# A minibinder against Mycoplasma protein/nucleic acid deglycase 3

The surface covered by the binder consisted of a short, polar helical stretch of the deglycase and the loops around it, which presented aromatic rings, exposed backbone and a few charges. The target was protein/nucleic acid deglycase 3 from Mycoplasma, possibly a single domain of it, and the binder was a helical protein of 71 residues.

Target sequence: MKKIALYLNPGFEEIEAVTVCDVLKRAGILVDMVSTINQLEVKGSHNIVIRADKLWKDLNVNYYDGMVLPGGSGVTSLFDNQTLIDNILEFNKNNKLIASICAAPQVIGQTKLLDNKTITHYPNCNFNLSKANVVNQPYVVDSNFITGASAGSSMLFSLAIVEYLLGKEKKEEIYKSLVIFG

Starting binder: SLNLSDEEILELAAGFRRLNAEFRDTGEFETDDADLSPEERRYADLVRNGRMFELMELVNEVFGRAEAIRQ

Backbone model:
């Protein structure tokens, strides 16, 4: 059974976080929403409060198959956060999934892990990404990294994570169940 | 773009990093708006109001220029 840590930091993008959580759970993936502050309730960038499942201080990387970092205007507060940098490096050391969306790839970029990787991100959200190969797509999978472009890409980004963890047949099943037009 | 000297850019980047640290732990800014420079106030407002596009233009200019100065 696959398990994902989905981080909730102050100012997180609510569409991105909730969509990832919802879509992954539909696929039978276990998702812990993990608060990066010393309380379970975290306010998103549009003032929606979400209650996390646990605090970051209680996180053990060994119990997870990957992490997901949502975007939102609060990602700038995660710049230069050495604890988060070390956490991301720990996930990568074991070749676990590192997924980020919208402005969040900039945070992953601090580790240099995205150097020479093909990625996407939100327009103008290219800080720490000067050595990445950027394409304008809803999501990109490269190695153990998945990146998504925006809140509007959240469904496709989440389905890419489902495919990565559980394979194409499961992804197609969930895609059909979401009744996406277009 | 900001019409600031290299020294002013470095000071502003340091100010943004201080604001980042305040916001990181609580989701609020501790420094009173009256004590912020115009650019720092704009930064804090963009973060609080979810104004991603404008925020990243400011981030790219200030942190990008600060990094270039240190090279």
């Amino acid at each position: 059974m696959k398990k994902i840590a989905l981080y909730l930091n102050p100012g997180f993008e609510e569409i991105e976080a909730v969509t990832v959580c919802d879509v992954l759970k539909r696929a039978g993936i276990l998702v812990d929403m993990v608060s990066t502050i010393n309380q379970l309730e975290v306010k998103g960038s549009h003032n929606i409060v979400i209650r996390a499942d646990k605090l970051w201080k209680d996180l053990n990387v060994n119990y997870y198959d990957g992490m997901v970092l949502p975007g939102g205007s609060g990602v700038t507060s995660l710049f230069d956060n050495q604890t988060l940098i070390d956490n991301i490096l720990e996930f990568n050391k074991n070749n676990k999934l590192i997924a980020s969306i919208c402005a969040a790839p900039q945070v992953i970029g601090q580790t240099k892990l995205l150097d020479n990787k093909t990625i996407t991100h939100y327009p103008n959200c290219n800080f720490n990404l000067s050595k990445a190969n950027v394409v304008n797509q809803p999501y990109v999978v490269d190695s153990n990294f998945i990146t998504g472009a925006s809140a509007g890409s959240s469904m496709l980004f989440s389905l890419a994570i489902v495919e990565y963890l559980l394979g194409k047949e499961k992804k197609e099943e969930i895609y059909k169940s979401l009744v996406i037009f277009g | 773009s900001l019409n600031l000297s290299d020294e002013e850019i470095l000071e502003l980047a340091a100010g943004f990093r201080r604001l980042n640290a305040e916001f990181r732990d609580t989701g609020e800014f501790e420094t009173d708006d009256a004590d912020l420079s115009p650019e720092e106030r704009r930064y804090a407002d963009l973060v609080r109001n979810g104004r991603m596009f404008e925020l990243m233009e400011l981030v790219n200019e200030v942190f990008g220029r600060a990094e270039a100065i240190r090279q």

All structures and effects described here came from computation, not from experiment.

Binder helix 1 lay along target Thr76 and Ser77, helix 2 touched Ser73 and Thr76, and helix 3 ran from Gly72 to the loop spanning Tyr122 to Phe127. Each round made changes to the best binder so far, called the template, and was compared with it.

## Helix 3 and its neighbors along the Tyr122 loop

Round 1 combined F53N and M56I and ranked about level with the template. Binder residue 53 traded packing on target Asn124 for a hydrogen bond to Tyr122, and Ile56 reached Tyr122 and Asn124 as well as Cys125. Binder Met52, however, lost target Ala103 and Tyr122, so gains and losses may have cancelled.

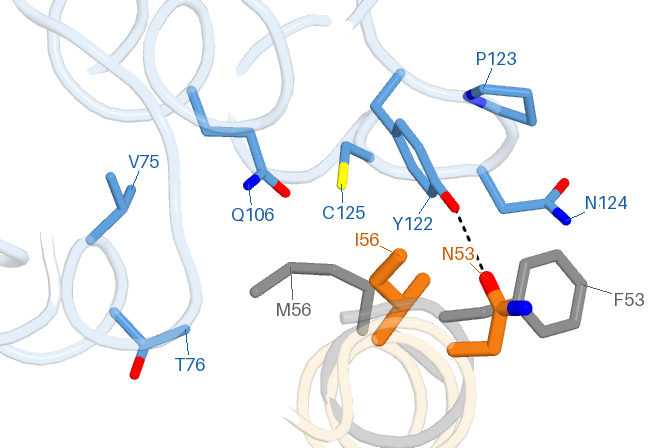
M56I and F53N near target Tyr122, Asn124 and Cys125, with old side chains gray, new ones orange and target residues blue. Dashes in these pictures mark polar contacts in a single prediction; the text goes by what most predictions agree on, which may be fewer bonds.

In round 2, N20H with F53D was predicted to weaken binding. His20 kept the asparagine's contacts with target Thr76 and Ser77, while Asp53 left Asn124 to hydrogen bond and pack with Tyr122. These contacts did not explain the decline.

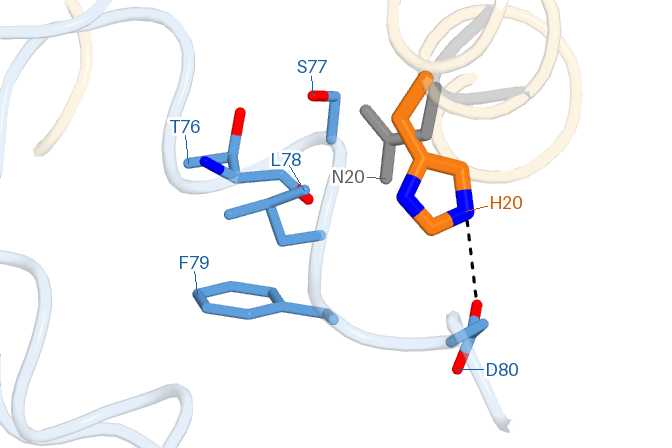
N20H beside target Thr76 and Ser77.

L55W and G64E, in round 3, ranked far worse. Binder Leu55 had rested on target Ser73 and Thr76; tryptophan added Val75 and Ala103, and Glu64 packed on Phe127. The indole may have been too bulky, or the carboxylate poorly suited to an aromatic face.

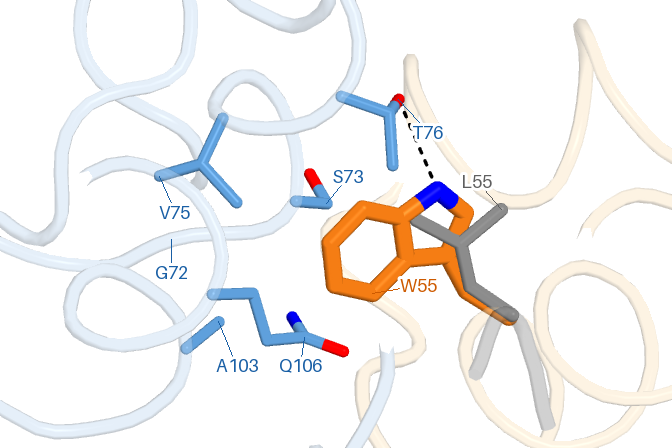
L55W among target Ser73, Val75, Thr76 and Ala103.

Round 4, E30P with F53H, left predicted binding essentially unchanged. Binder position 30 had no lasting contact either way, and His53 only grazed target Asn124, suggesting that the phenylalanine's packing there had mattered little.

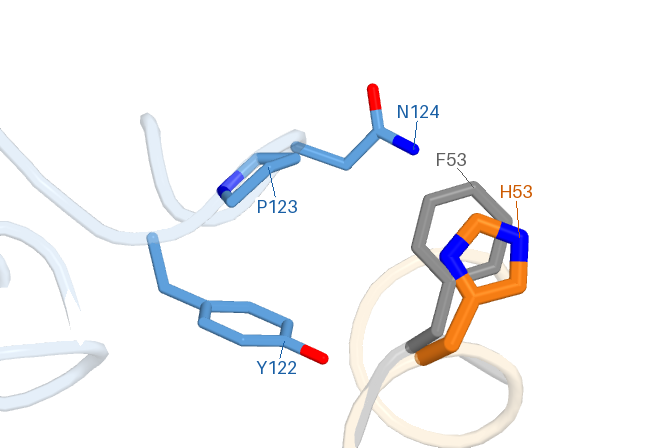
F53H near target Tyr122 and Asn124.

D25I and M56L were computed to be unfavorable in round 5. Binder position 25 stayed at the fringe near target Ile37, and Leu56 added Tyr122 to its Cys125 contact. Binder Met52 again lost Ala103, so a branched side chain may have disturbed nearby packing.

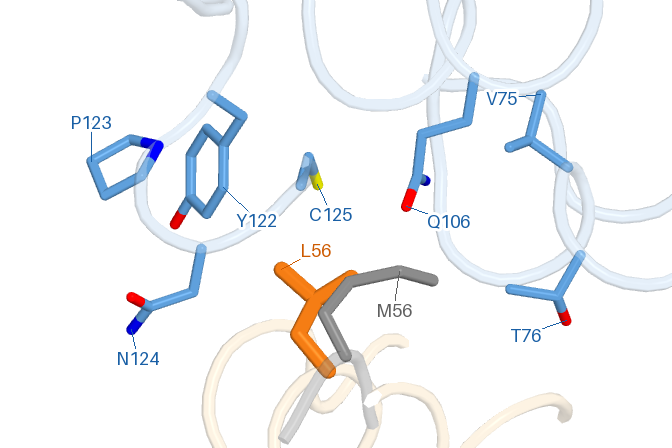
M56L beside target Tyr122 and Cys125.

With N20H and M52Y, round 6 was predicted to bind much worse. His20 again preserved its contacts. Binder Met52 had fitted among target Gly72, Ser73, Ala103 and Tyr122, whereas tyrosine gave up Ala103 and reached Glu13 and Cys102.

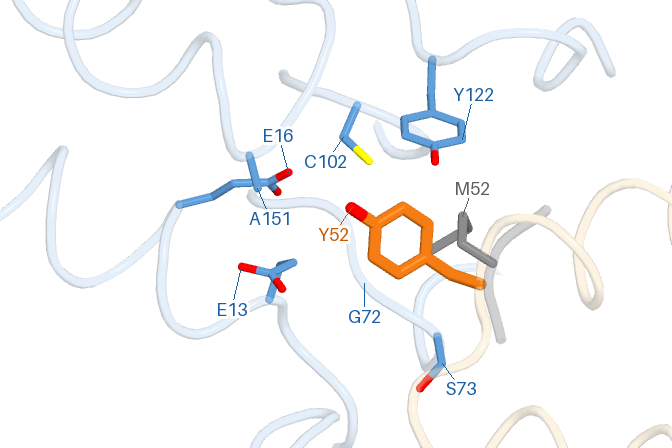
M52Y among target Glu13, Gly72, Ser73, Cys102 and Tyr122.

Round 7 introduced F53T and N60R, with no real shift in rank. Thr53 swapped packing on target Asn124 for a hydrogen bond to Tyr122. Arg60, like the asparagine before it, hydrogen bonded to Asn124 and Asn126, so this polar edge seemed to accept a longer donor.

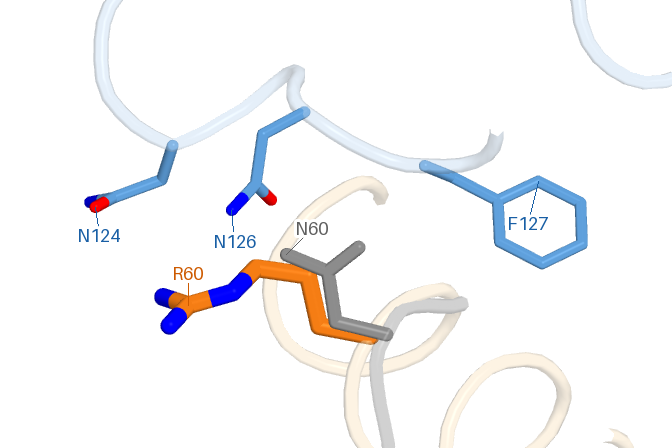
N60R beside target Asn124, Asn126 and Phe127.

F16L and M52Y together ranked far worse in round 8. Neither side chain at binder position 16 engaged the target. Tyr52 again lost Ala103, although it now hydrogen bonded to target Glu13 and Ser45. Two large declines sharing this tyrosine suggested that its rigid ring fitted less well than a flexible methionine.

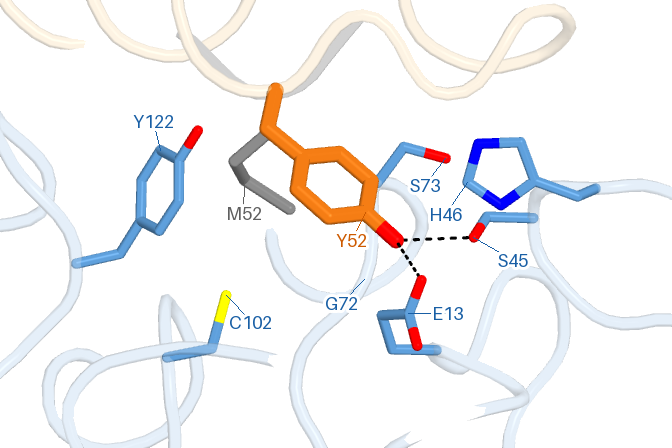
M52Y with target Glu13, Ser45, Gly72, Ser73 and Tyr122.

## The Thr76 helix and the Ser45 loop

Round 9 paired N20D with F53M and was predicted to strengthen binding. Binder residue 20 had hydrogen bonded to the backbone of target Thr76; aspartate bonded to its side chain instead. Binder Arg17 gained hydrogen bonds to the backbone of Thr76 and Phe79, perhaps because the nearby carboxylate oriented it. Met53 shifted the packing from target Asn124 to Tyr122. The two contributions could not be separated, and both changes entered the template.

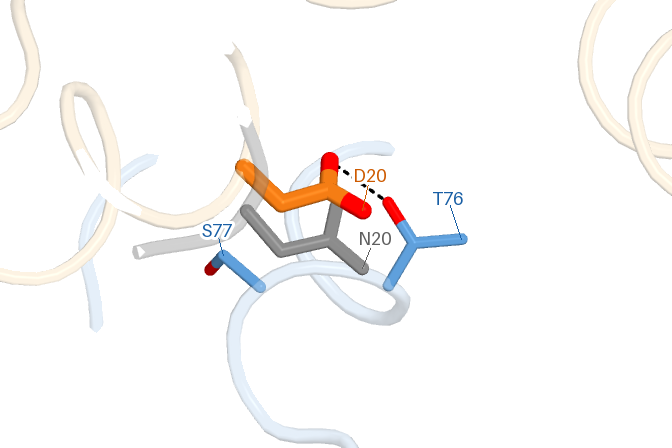
N20D against target Thr76 and Ser77.

In round 10, E28L and G50A ranked worse. Leu28 forfeited the salt bridge to target Lys43. Binder Gly50 had made a backbone hydrogen bond with target Ser45, which alanine replaced with packing on Ser45 and His46. Either polar loss could have been responsible.

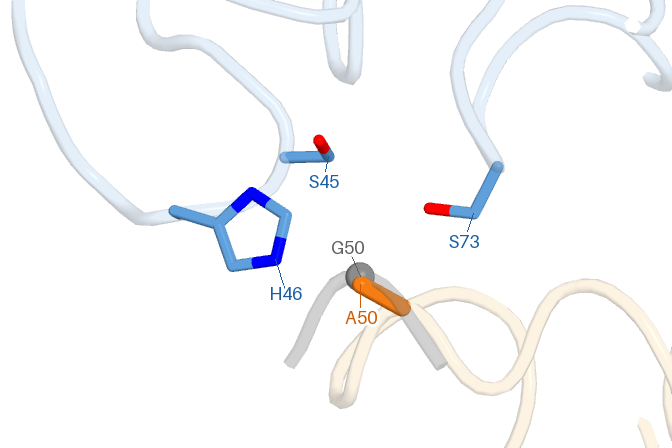
G50A beside target Ser45 and His46.

A14P with M52E, round 11, was computed to be unfavorable. Glu52 lost target Ala103 and Tyr122 and put a negative charge near Glu13, a likely repulsion. Pro14 made no lasting target contact but may have strained binder helix 1.

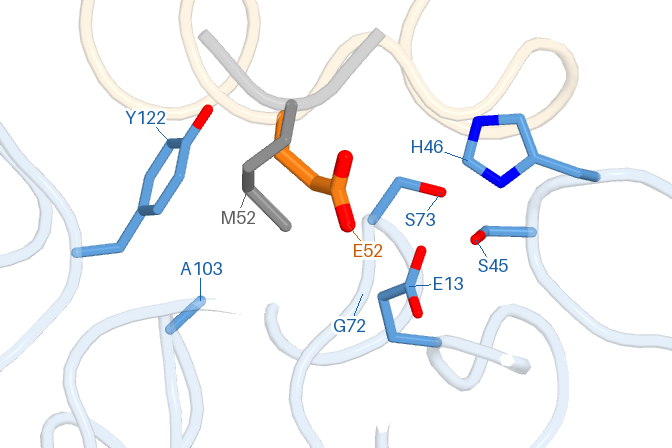
M52E near target Glu13, Gly72 and Ser73.

Round 12, carrying Y43F and L46Y, was predicted to bind better. Removing the hydroxyl at binder position 43 abolished a hydrogen bond to target Thr76, and Tyr46 only brushed Ser73, as leucine had. Binder Asp20 gained a hydrogen bond to the backbone of Ser77. The changed residues' own contacts did not account for the gain, which may have been indirect. Both changes joined the template.

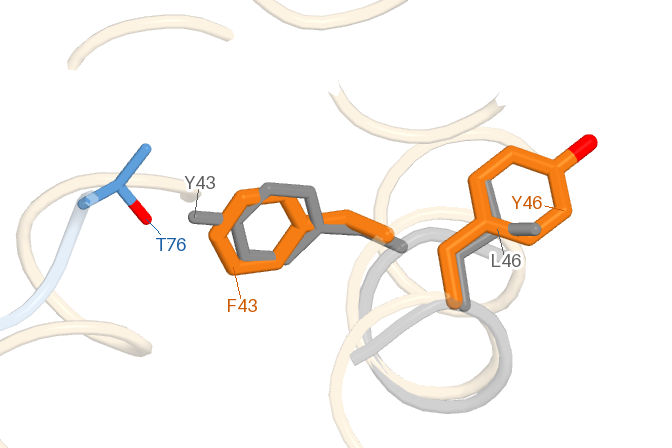
Y43F and L46Y with target Thr76.

R48E and M52F were predicted to weaken binding in round 13. Binder position 48 remained marginal, near target Ser45 and Asn47. Phe52 kept Ala103 and added Cys102 and Cys125, but lost Ser73. Even without a hydroxyl, a ring seemed a poorer fit than methionine, though the charge reversal may have contributed.

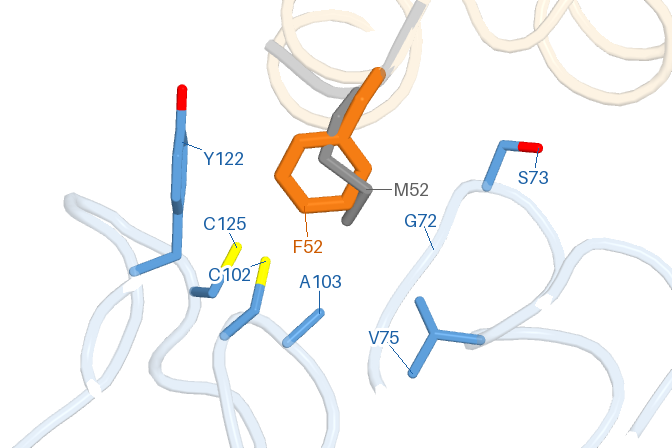
M52F among target Gly72, Cys102, Ala103, Tyr122 and Cys125.

## Around target Ser73, Thr76 and Ser77

Round 14 made D20E and N60F and ranked far worse. Glu20, one methylene longer, still packed on target Thr76 and Ser77 but hydrogen bonded to neither, and binder Arg17 lost both backbone bonds. Phe60 kept the contact with target Phe127 but could not bond to the Asn124 backbone. Polar anchors thus disappeared from two helices at once.

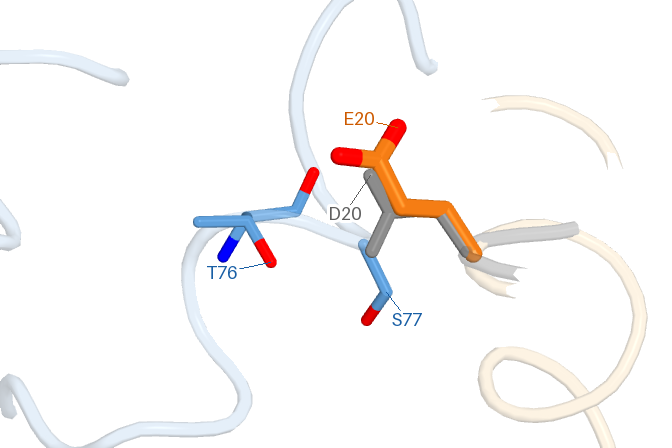
D20E beside target Thr76 and Ser77.

F43Y and L55A, in round 15, were computed to be strongly unfavorable. Tyr43 recovered its hydrogen bond to target Thr76, but Ala55 no longer reached Ser73, probably leaving a gap. Binder Arg17 and Asp20 each lost a bond to the target backbone, and Met56 came away from Phe127.

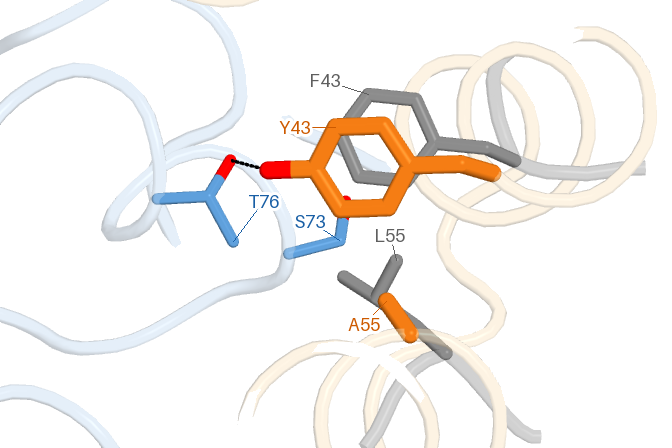
F43Y and L55A near target Ser73 and Thr76.

Round 16 brought D20M and Y46L and was predicted to bind far worse. Leu46, like tyrosine, hardly met target Ser73. Met20 packed on Thr76 and Ser77 without hydrogen bonding, and binder Arg17 again lost both backbone bonds. The resemblance to round 14 suggested that this network depended on the short carboxylate.

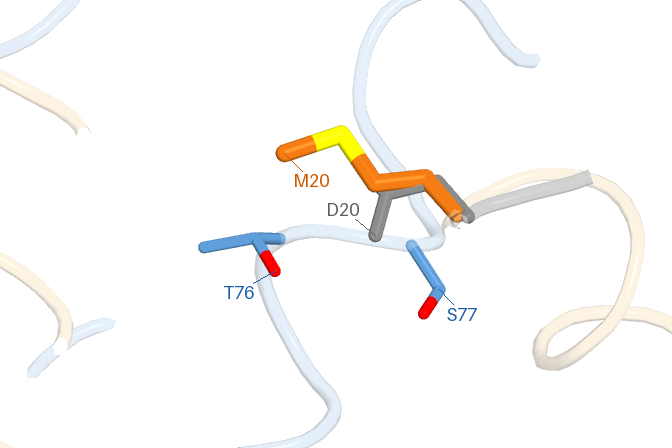
D20M against target Thr76 and Ser77.

In round 17, R48I with G50P ranked worse. Ile48 stayed peripheral. Pro50 packed on target Ser45, His46 and Ser73, but the glycine's backbone bond to Ser45 was gone, and binder Met56 and Asn60 lost Phe127. As with alanine, added packing apparently did not make up for that bond.

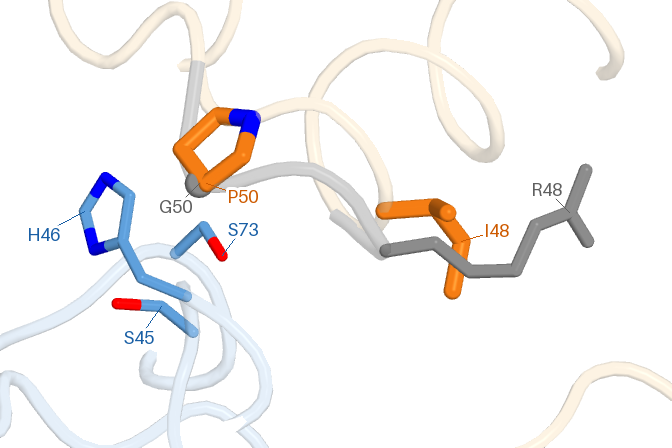
G50P and R48I near target Ser45, His46 and Ser73.

## The whole interface

The best design was the template from round 12, carrying N20D, Y43F, L46Y and F53M. It ranked far better than the starting binder, and its interface was predicted with confidence.

Final binder: SLNLSDEEILELAAGFRRLDAEFRDTGEFETDDADLSPEERRFADYVRNGRMMELMELVNEVFGRAEAIRQ

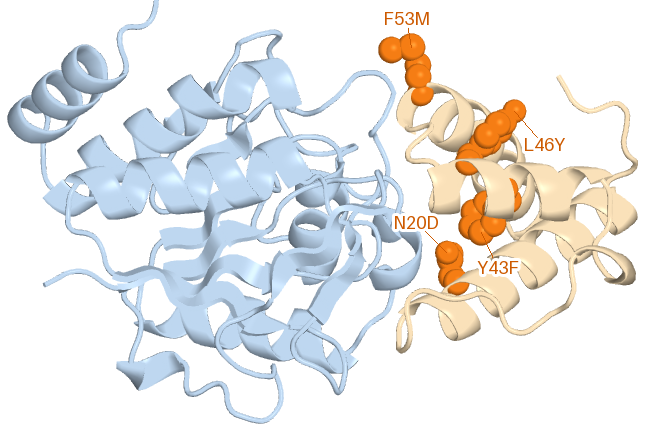
The final complex, with the target pale blue, the binder pale orange and side chains that differ from the start as orange spheres.

Because changes always came in pairs, preferences at single positions remained inferences. On helix 1, the predictions favored a short carboxylate at binder position 20 to hydrogen bond with target Thr76 and Ser77, alongside Arg17, which bonded to the backbone and formed a salt bridge with Asp80. They also favored keeping binder Glu28 opposite Lys43 and Gly50 against the Ser45 backbone. Phe43 and Tyr46 were favored as a pair, despite little direct contact.

On helix 3, the predictions favored moderately sized hydrophobic side chains: Met52 among target Gly72, Ser73, Ala103 and Tyr122, Leu55 on Ser73, and Met56 on Cys125 and Phe127. Binder Val59 and Phe63, never varied, also covered Phe127. Position 60 suited a hydrogen bond donor for target Asn124, while position 53 appeared to tolerate several uncharged residues.

The designs predicted to bind worse pointed to what to avoid: rings or a negative charge at binder position 52, much larger or smaller residues at 55, histidine or longer side chains at 20, and packing gained at the cost of a backbone hydrogen bond.